Supplementary Note: Sequential edits to a nanobody against a Peptidase A2 domain-containing protein

The target was the Peptidase A2 domain-containing protein from a Chloroflexota bacterium, possibly one domain of it. The binder was a nanobody of 115 residues, numbered sequentially along the chain.

Target sequence: MSSVEFGNGNRHELARLGPTIDAVVTPHHGNQTALRRFPALIDTGASETCIDAELAISLDLPAVDRQLISTPLGQDYILRYLARIELPDLNVGKVGSVPGVHLSEGGQYHRLLIGRDLLQDMVLAYDGPVGIGSLTIRL

Starting nanobody: QVQLVESGGGLVQAGGSLRLSCAASGFTNLPDVPYWYRQAPGKEREWVAAIITDVPRTEYADSVKGRFTISRDNAKNTVYLQMNSLKPEDTAVYYCYVEYLREYWGQGTQVTVSA

In silico complex, binder last:
């Protein structure tokens, strides 16, 4: 059983920023070791884990598919990138293709959204009055 | 309980063929990127092949490209490695591998290629 806490007892900062944990992104195979941690939002509203498209490009991740999405302007395509995504404070990860979404372009702090594809195997506790929470994996 | 079980290994002469299978249980569906790895005696475990299932797309180590083919059967939750034109250098224990939350390795199946 692994657990990570978020928030630092500052309820207003937690409400403003959202439940944030570290993520590490690497190519799906090879010898390269990831060195940078990126802020990831725990996002129960996302059906799948997503990566900032600009981050995926900067890391030279392979674009392996495209995905049709609906926008207010009609249908459009976004790219899916192949990556290994780790949550180091939980000591878990996944390898897969993930949608590249426009987080940084939209002014957002986070570079990943941790979606229900991962959260379905975890327990999320969010104590808004205290300004702290946790994500726990039951194995 | 997630479990990966390889089968299909054995002794074969150089130039021969073998087909390995990896049956997955404990997943509703196989994770997005099944792999084959191998480990020869006294060497580090090395990547052999991967299949990215939702594209689909296959990738291979340079040493096996053109000789090995990875595939999957979604109905059987099974991944295959077709190995042709086998060389003594291909002698190793072959492992299937997936990563979802944690790393999952099969027990391995021995492939021995005699000259």
């Amino acid at each position: 059983m692994s657990s990570v806490e978020f928030g630092n007892g500052n309820r207003h900062e937690l409400a403003r920023l959202g439940p944030t944990i570290d993520a590490v992104v690497t190519p799906h195979h090879g010898n390269q070791t990831a060195l940078r941690r990126f802020p990831a939002l725990i996002d129960t509203g996302a059906s799948e884990t997503c990566i900032d498209a600009e981050l995926a490009i900067s890391l030279d991740l392979p674009a392996v598919d495209r995905q049709l999405i609906s926008t207010p302007l009609g249908q459009d395509y976004i790219l899916r990138y192949l990556a290994r995504i780790e949550l180091p404070d939980l000591n878990v990860g996944k390898v897969g293709s993930v949608p590249g979404v426009h987080l940084s372009e939209g002014g957002q702090y986070h570079r990943l959204l941790i979606g229900r594809d991962l959260l379905q195997d975890m327990v999320l506790a969010y104590d808004g009055p205290v300004g702290i929470g946790s994500l726990t994996i039951r194995l | 309980q997630v479990q990966l079980v390889e089968s299909g290994g054995g002794l074969v002469q150089a130039g021969g063929s073998l087909r390995l299978s990896c049956a997955a249980s404990g997943f509703t569906n196989l994770p997005d990127v099944p792999y084959w790895y191998r480990q020869a005696p006294g060497k580090e475990r090395e990547w052999v092949a991967a299949i990215i299932t939702d594209v689909p797309r296959t990738e291979y180590a340079d040493s096996v490209k053109g000789r090995f083919t990875i595939s999957r059967d979604n109905a059987k939750n099974t991944v295959y490695l077709q190995m042709n034109s086998l060389k003594p250098e291909d002698t190793a224990v072959y492992y299937c591998y997936v990563e979802y939350l944690r790393e999952y390795w099969g027990q391995g199946t021995q492939v021995t290629v005699s000259a």

All structures and outcomes here were computed, not measured, and experiments might disagree. Each variant was compared with the baseline, the best design so far; its edits were kept or dropped together.

In the starting model, CDR3 did most of the work. The binder's Glu99 formed a salt bridge with target Arg84 and paired backbone to backbone with Val95, while Leu101 paired likewise with Gly93 and packed against Val92, Asp121 and Ile137. The Tyr100 side chain hydrogen-bonded to Asp121 and the Asp117 backbone and lay on Leu118. From CDR1, Val33 touched Val95, and Tyr35 bonded to His28. In CDR2, Ile52 met Leu82, Val55 met Asp65, and Arg57 lay along Val64.

1. Arg57 to Val, in CDR2, and Tyr100 to Met, in CDR3, were together likely a setback, according to the model. Val57 only grazed target Val64, where Arg57 had packed. Met100 kept contact with Asp117 but lost both hydrogen bonds and the packing on Leu118 and Asp121. A plausible reason is that methionine has no hydroxyl to replace tyrosine's. The baseline stood.

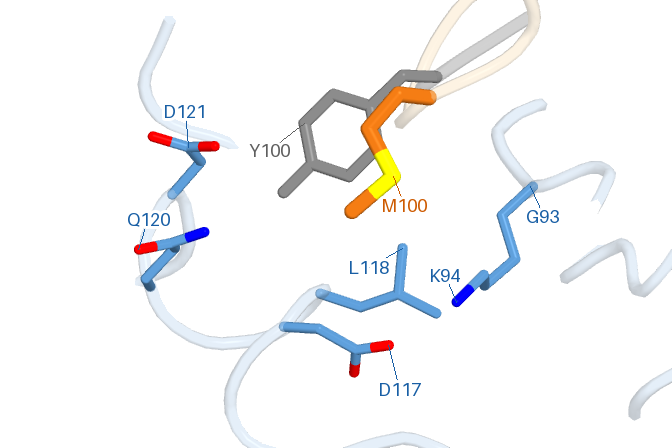
Close-up of Tyr100 to Met (old side chain gray, new one orange, target residues blue), with target Gly93, Lys94, Asp117, Leu118, Gln120 and Asp121. Dashes in these pictures mark polar contacts in a single prediction; the discussion ignores those that don't recur across predictions.

2. The binder bearing Glu59 to Gln (CDR2) and Leu101 to Phe (CDR3) was predicted to engage the target less tightly than the baseline did. Yet Gln59 gained a hydrogen bond to target His28, and Phe101 kept its backbone pairing with Gly93 while reaching Leu118 and Met122 as well. Tyr35 lost its bond to the His28 side chain, but the contacts as a whole do not explain the decline. Both edits were dropped.

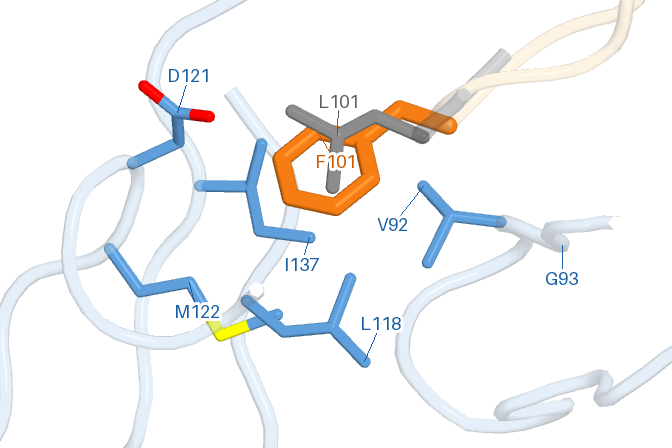
Close-up of Leu101 to Phe, with target Val92, Gly93, Leu118, Asp121, Met122 and Ile137.

3. In silico, Asp54 to Glu and Arg57 to Leu, both in CDR2, with Glu99 to Tyr in CDR3, should have raised affinity for the target. Glu54 formed a salt bridge with target Arg80, and Leu57 still covered Val64. Tyr99 gave up the salt bridge with Arg84 but kept the backbone pairing with Val95 and added packing and a hydrogen bond to Glu86. Removing a negative charge close to Glu86 may have helped, though the three edits cannot be separated. All three entered the new baseline.

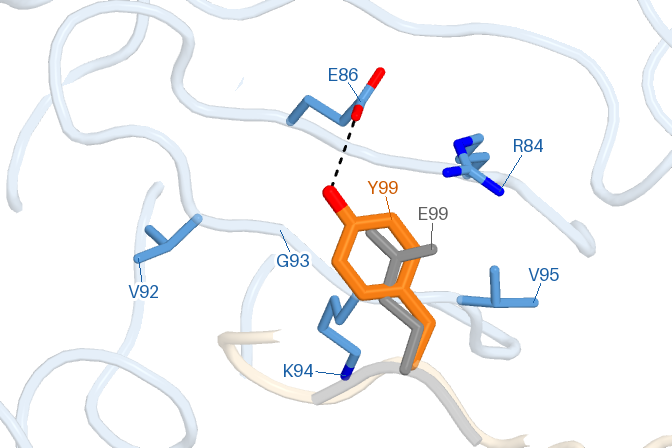
Close-up of Glu99 to Tyr, with target Arg84, Glu86, Val92, Gly93, Lys94 and Val95.

4. When introduced into this binder, Ile52 to Tyr (CDR2) and Leu101 to Ala (CDR3) impaired predicted binding to the target by a large margin. In the baseline, Ile52 lay on target Leu82, and Leu101 on Asp121, Ile137 and Leu139. Neither replacement was placed reliably by the model, so its new contacts cannot be read. Alanine is probably too small to fill leucine's place, but tyrosine at 52 may share the blame. The baseline was unchanged.

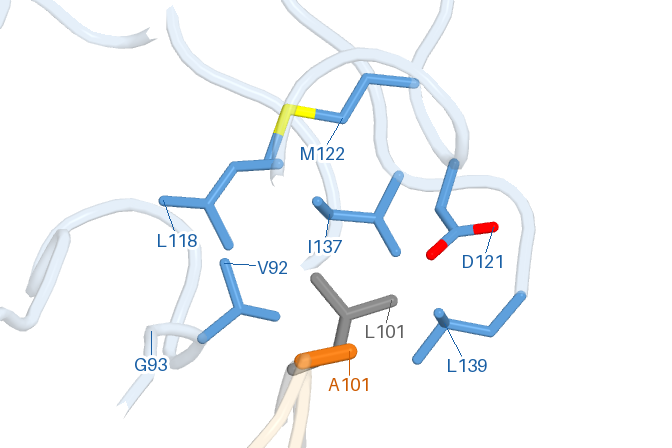
Close-up of Leu101 to Ala, with target Val92, Gly93, Leu118, Asp121, Met122, Ile137 and Leu139.

5. Glu54 to Asp, Tyr99 to His and Tyr100 to His made modelled binding weaker. Asp54 kept the salt bridge with target Arg80 and added a hydrogen bond to Ser97. His99 bonded to Arg84 but lost Glu86, and His100 was left with only marginal contacts, without tyrosine's bonds to Asp121 and the Asp117 backbone. The likely reason is that histidine's smaller ring cannot stand in for a phenol. None of the three was kept.

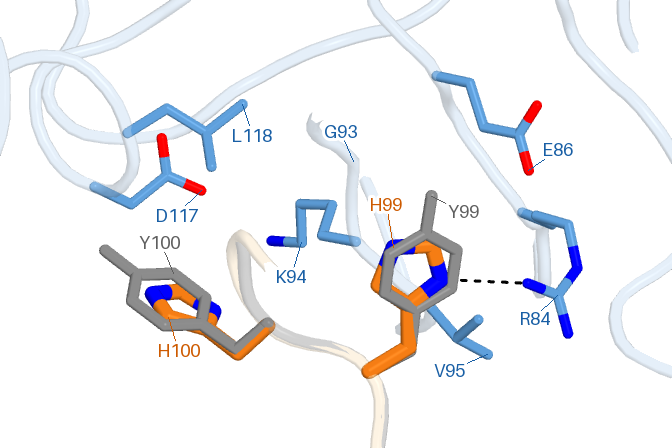
Close-up of Tyr99 to His and Tyr100 to His, with target Arg84, Glu86, Gly93, Lys94, Val95, Asp117 and Leu118.

6. Following Tyr99 to Asp and Glu103 to Asn, both in CDR3, the binder–target complex showed badly impaired predicted binding. Asp99 made a salt bridge with target Arg84 and kept the backbone pairing with Val95, but its packing shrank to Val95 alone. Asn103 exchanged a salt bridge with Arg84 for a hydrogen bond. One new ion pair probably did not repay the lost aromatic surface. The baseline remained.

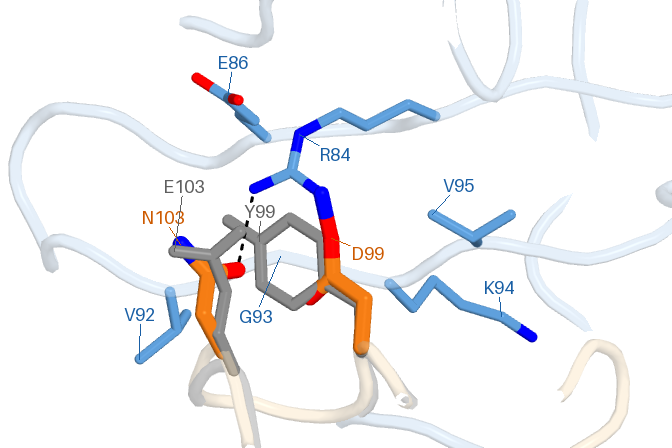
Close-up of Tyr99 to Asp and Glu103 to Asn, with target Arg84, Glu86, Val92, Gly93, Lys94 and Val95.

7. Leu57 to Pro, Tyr100 to Trp and Arg102 to Tyr were together likely a setback, by the model's estimate. Pro57 touched target Val64 and Asp65, and Tyr102 added Val92 to its contact with Leu139. Trp100, however, packed on Lys94 and Asp117 without either of tyrosine's hydrogen bonds, and the Glu54 salt bridge with Arg80 disappeared. Tryptophan's bulk evidently did not make up for the missing hydroxyl. The baseline was retained.

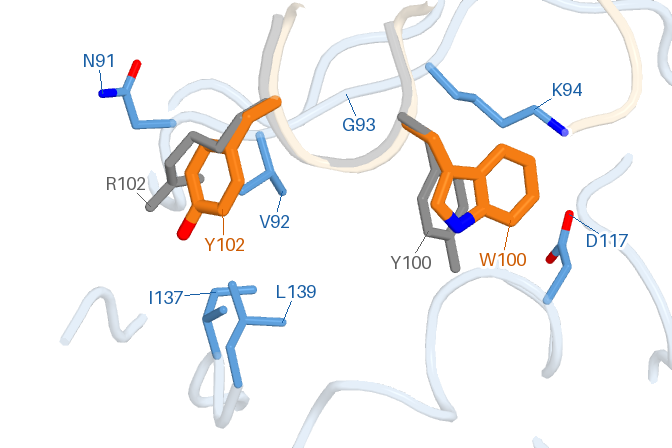
Close-up of Tyr100 to Trp and Arg102 to Tyr, with target Asn91, Val92, Gly93, Lys94, Asp117, Ile137 and Leu139.

8. The binder bearing Val33 to Asn and Tyr35 to Asn, both in CDR1, was expected to engage the target less tightly than the baseline did. Asn33 still lay against target Val95, but Asn35 made no steady contact, whereas Tyr35 had bonded to His28 and its backbone and packed on His28 and Val95. Asparagine's short side chain may simply not reach. Neither edit was adopted.

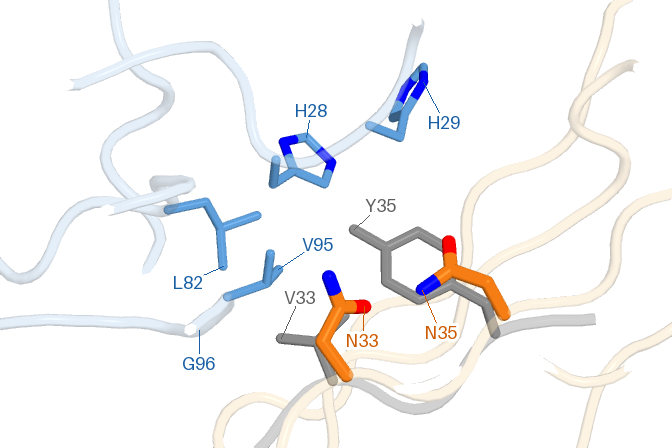
Close-up of Val33 to Asn and Tyr35 to Asn, with target His28, His29, Leu82, Val95 and Gly96.

9. In silico, Ile52 to Ser and Leu101 to Lys should have lowered affinity for the target markedly. Ser52 lost the contact with target Leu82. Lys101 kept the backbone pairing with Gly93 and gained a salt bridge with Asp121, but abandoned Ile137 and Leu139. Placing a charged chain where leucine had met greasy residues was probably costly. The baseline carried on unaltered.

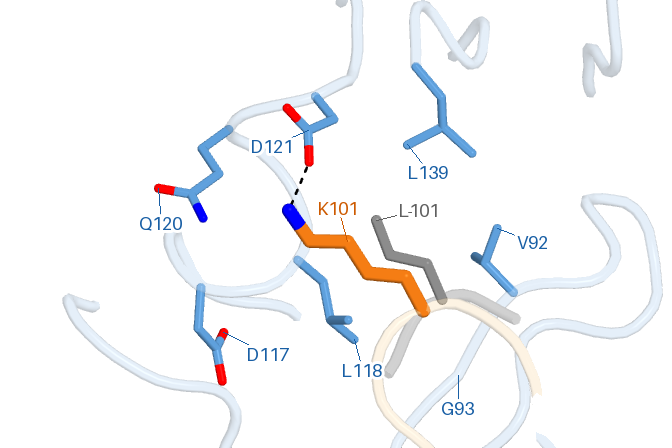
Close-up of Leu101 to Lys, with target Val92, Gly93, Asp117, Leu118, Gln120, Asp121 and Leu139.

10. When introduced into this binder, Leu57 to Phe (CDR2) and Glu103 to Gly (CDR3) improved predicted binding to the target. Phe57 packed on Leu82 as well as Val64, and neighbouring Ile52 also reached Val64. Gly103 gave up the salt bridge with target Arg84, and Glu54 lost its own with Arg80. The broader aromatic surface at 57 may have outweighed those losses, though the pair was not split. Both edits joined the baseline.

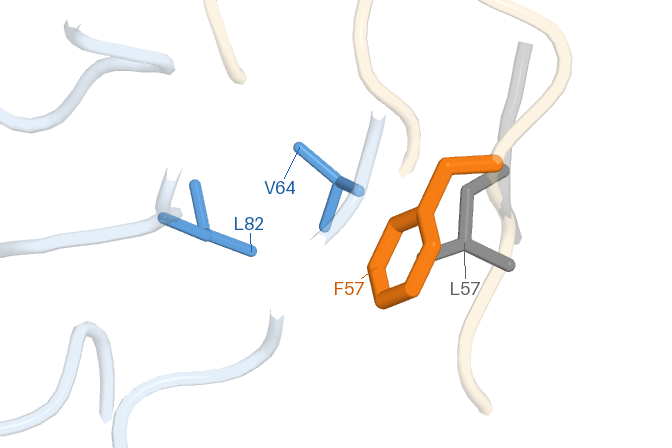
Close-up of Leu57 to Phe, with target Val64 and Leu82.

11. Thr58 to Ile (CDR2) and Tyr100 to Leu (CDR3) made binding much weaker in the model. Residue 58 had no steady target contact before or after. Leu100 had none either, losing tyrosine's bonds to target Asp121 and the Asp117 backbone, and the whole binder shifted on the surface. Leucine's inability to hydrogen-bond is a likely contributor, but Ile58 cannot be cleared. The baseline did not change.

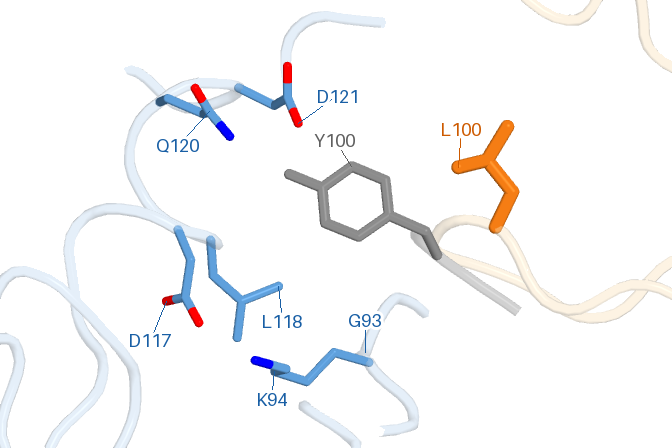
Close-up of Tyr100 to Leu, with target Gly93, Lys94, Asp117, Leu118, Gln120 and Asp121.

12. Following Val33 to Ala (CDR1) and Thr58 to Ile (CDR2), the binder–target complex showed severely impaired predicted binding. Ala33 still touched target Val95 and Ile58 touched nothing, yet the pose moved again: Asp32 left Gly96, Tyr99 lost its packing on Glu86, and Glu54 came near the like-charged Glu48. That closeness may have been unfavorable, but which edit caused the shift is unknown. Both were discarded.

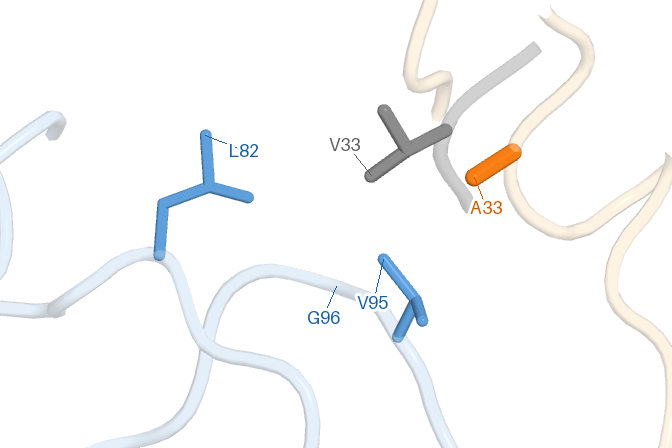
Close-up of Val33 to Ala, with target Leu82, Val95 and Gly96.

13. Tyr35 to Gln (CDR1) and Phe57 to Trp (CDR2) were together likely an improvement, as predicted. Gln35 kept the hydrogen bond to the backbone of target His28 but gave up the side-chain bond and the packing on His28 and Val95. Trp57 covered the same Val64 and Leu82 as phenylalanine had, Asp32 bonded to Ser97, and Val33 reached Leu82. Tryptophan's larger surface may have contributed. Both edits passed into the baseline.

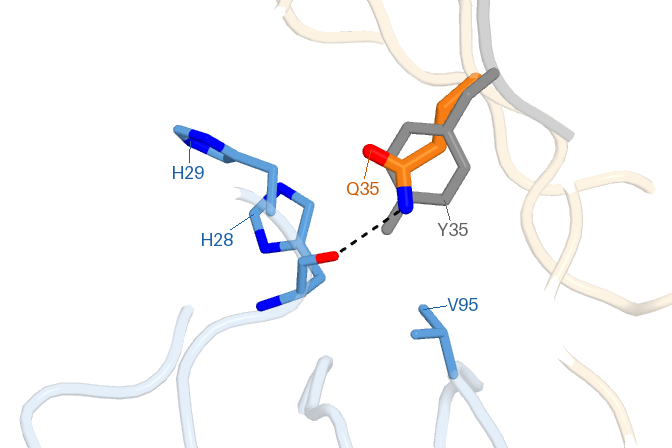
Close-up of Tyr35 to Gln, with target His28, His29 and Val95.

14. The binder bearing Ala50 to Ile and Trp57 to Tyr, both in CDR2, was predicted to engage the target less tightly than the baseline did. Ile50 newly packed on target His28 and Leu82, and Tyr57 held both Val64 and Leu82. Asp32, though, lost its contacts with Gly96 and Ser97. Extra bulk at 50 may have disturbed the fit. The baseline was kept.

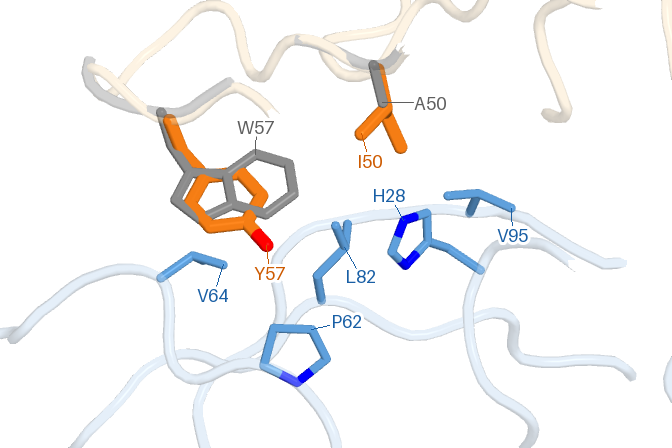
Close-up of Trp57 to Tyr and Ala50 to Ile, with target His28, Pro62, Val64, Leu82 and Val95.

15. In silico, Tyr99 to Gly and Tyr100 to Thr should have lowered affinity for the target. Gly99 retained only the backbone pairing with target Val95, and Thr100 merely skimmed Gly93. Leu101 also lost Ile137 and Leu139. New hydrogen bonds from Tyr37, Tyr97 and Arg102 did not compensate, probably because so much aromatic surface had gone. Neither edit was retained.

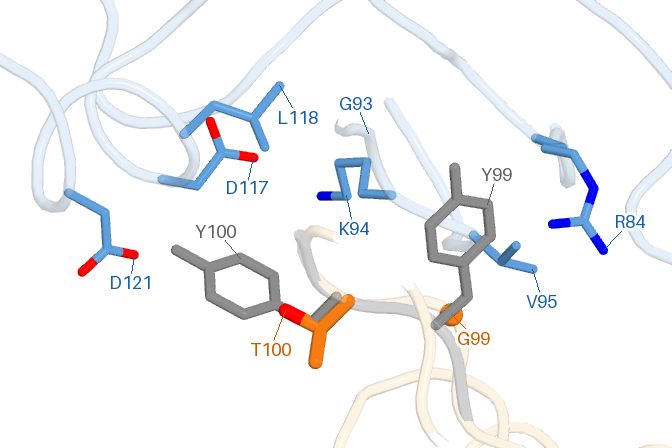
Close-up of Tyr99 to Gly and Tyr100 to Thr, with target Arg84, Gly93, Lys94, Val95, Asp117, Leu118 and Asp121.

16. When introduced into this binder, Trp57 to Leu and Tyr99 to Phe impaired predicted binding to the target. Leu57 kept target Val64 but not Leu82. Phe99 packed on the same five residues as tyrosine, yet lost the hydrogen bond to Glu86, as expected without a hydroxyl, along with the backbone pairing to Val95. Asp32 again let go of Gly96 and Ser97. The baseline held.

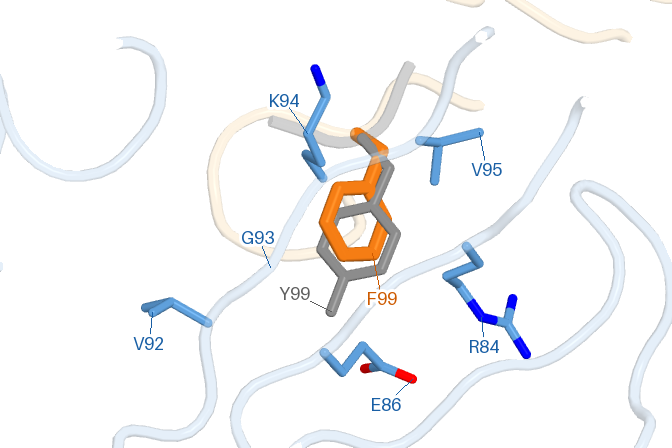
Close-up of Tyr99 to Phe, with target Arg84, Glu86, Val92, Gly93, Lys94 and Val95.

17. Gln35 to Arg (CDR1) and Tyr99 to Leu (CDR3) made modelled binding far weaker. Arg35 kept the bond to the target's His28 backbone and added packing on Val95. Leu99 preserved the backbone pairing with Val95 but lost Glu86 entirely, both packing and hydrogen bond. Leucine offers neither ring nor hydroxyl, a probable cause, although the new charge at 35 may also have hurt. Both edits were dropped.

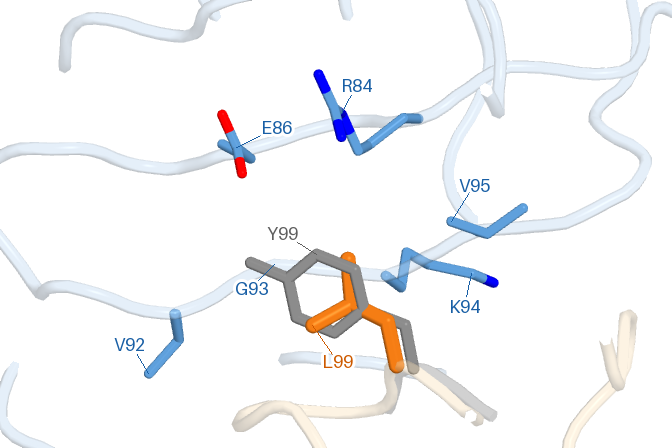
Close-up of Tyr99 to Leu, with target Arg84, Glu86, Val92, Gly93, Lys94 and Val95.

The overall best was therefore the baseline set by variant 13, predicted to bind far better than the start. It carried Tyr35 to Gln, Asp54 to Glu, Arg57 to Trp, Glu99 to Tyr and Glu103 to Gly.

Best design: QVQLVESGGGLVQAGGSLRLSCAASGFTNLPDVPQWYRQAPGKEREWVAAIITEVPWTEYADSVKGRFTISRDNAKNTVYLQMNSLKPEDTAVYYCYVYYLRGYWGQGTQVTVSA

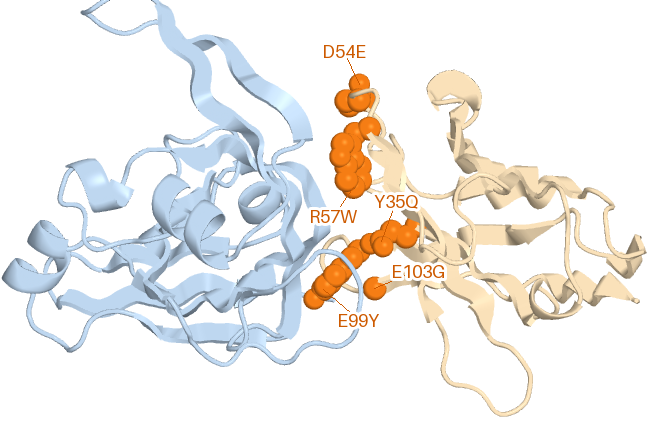
The whole final complex, with the target pale blue, the binder pale orange and the side chains that differ from the start as orange spheres.

What this target wants from a binder can be stated only as what the predictions favor, since no edit was tested alone. CDR3 carries the core. Position 99 favored tyrosine, which packs along target Arg84 to Val95 and bonds to Glu86; histidine, aspartate, glycine, phenylalanine and leucine all appeared in weaker variants. Position 100 also favored tyrosine, for its bonds to Asp121 and the Asp117 backbone; no replacement kept them. Position 101 favored leucine, against Ile137 and Leu139; alanine, lysine and even the larger phenylalanine came with losses.

In CDR2, position 57 seemed to want a broad hydrophobic side chain over Val64 and Leu82, tryptophan above all, and isoleucine was the safest choice at 52. In CDR1, valine suited 33, and 35 suited a neutral polar side chain long enough to reach the His28 backbone, as glutamine does. Asp32 is worth preserving for Gly96 and Ser97.

The things to avoid are small or charged replacements at 99 and 101, loss of the hydroxyl at 100 and, more tentatively, isoleucine at 58, which was present both times the pose shifted. Salt bridges appear less decisive: those to Arg80 and Arg84 were lost in a variant that still improved.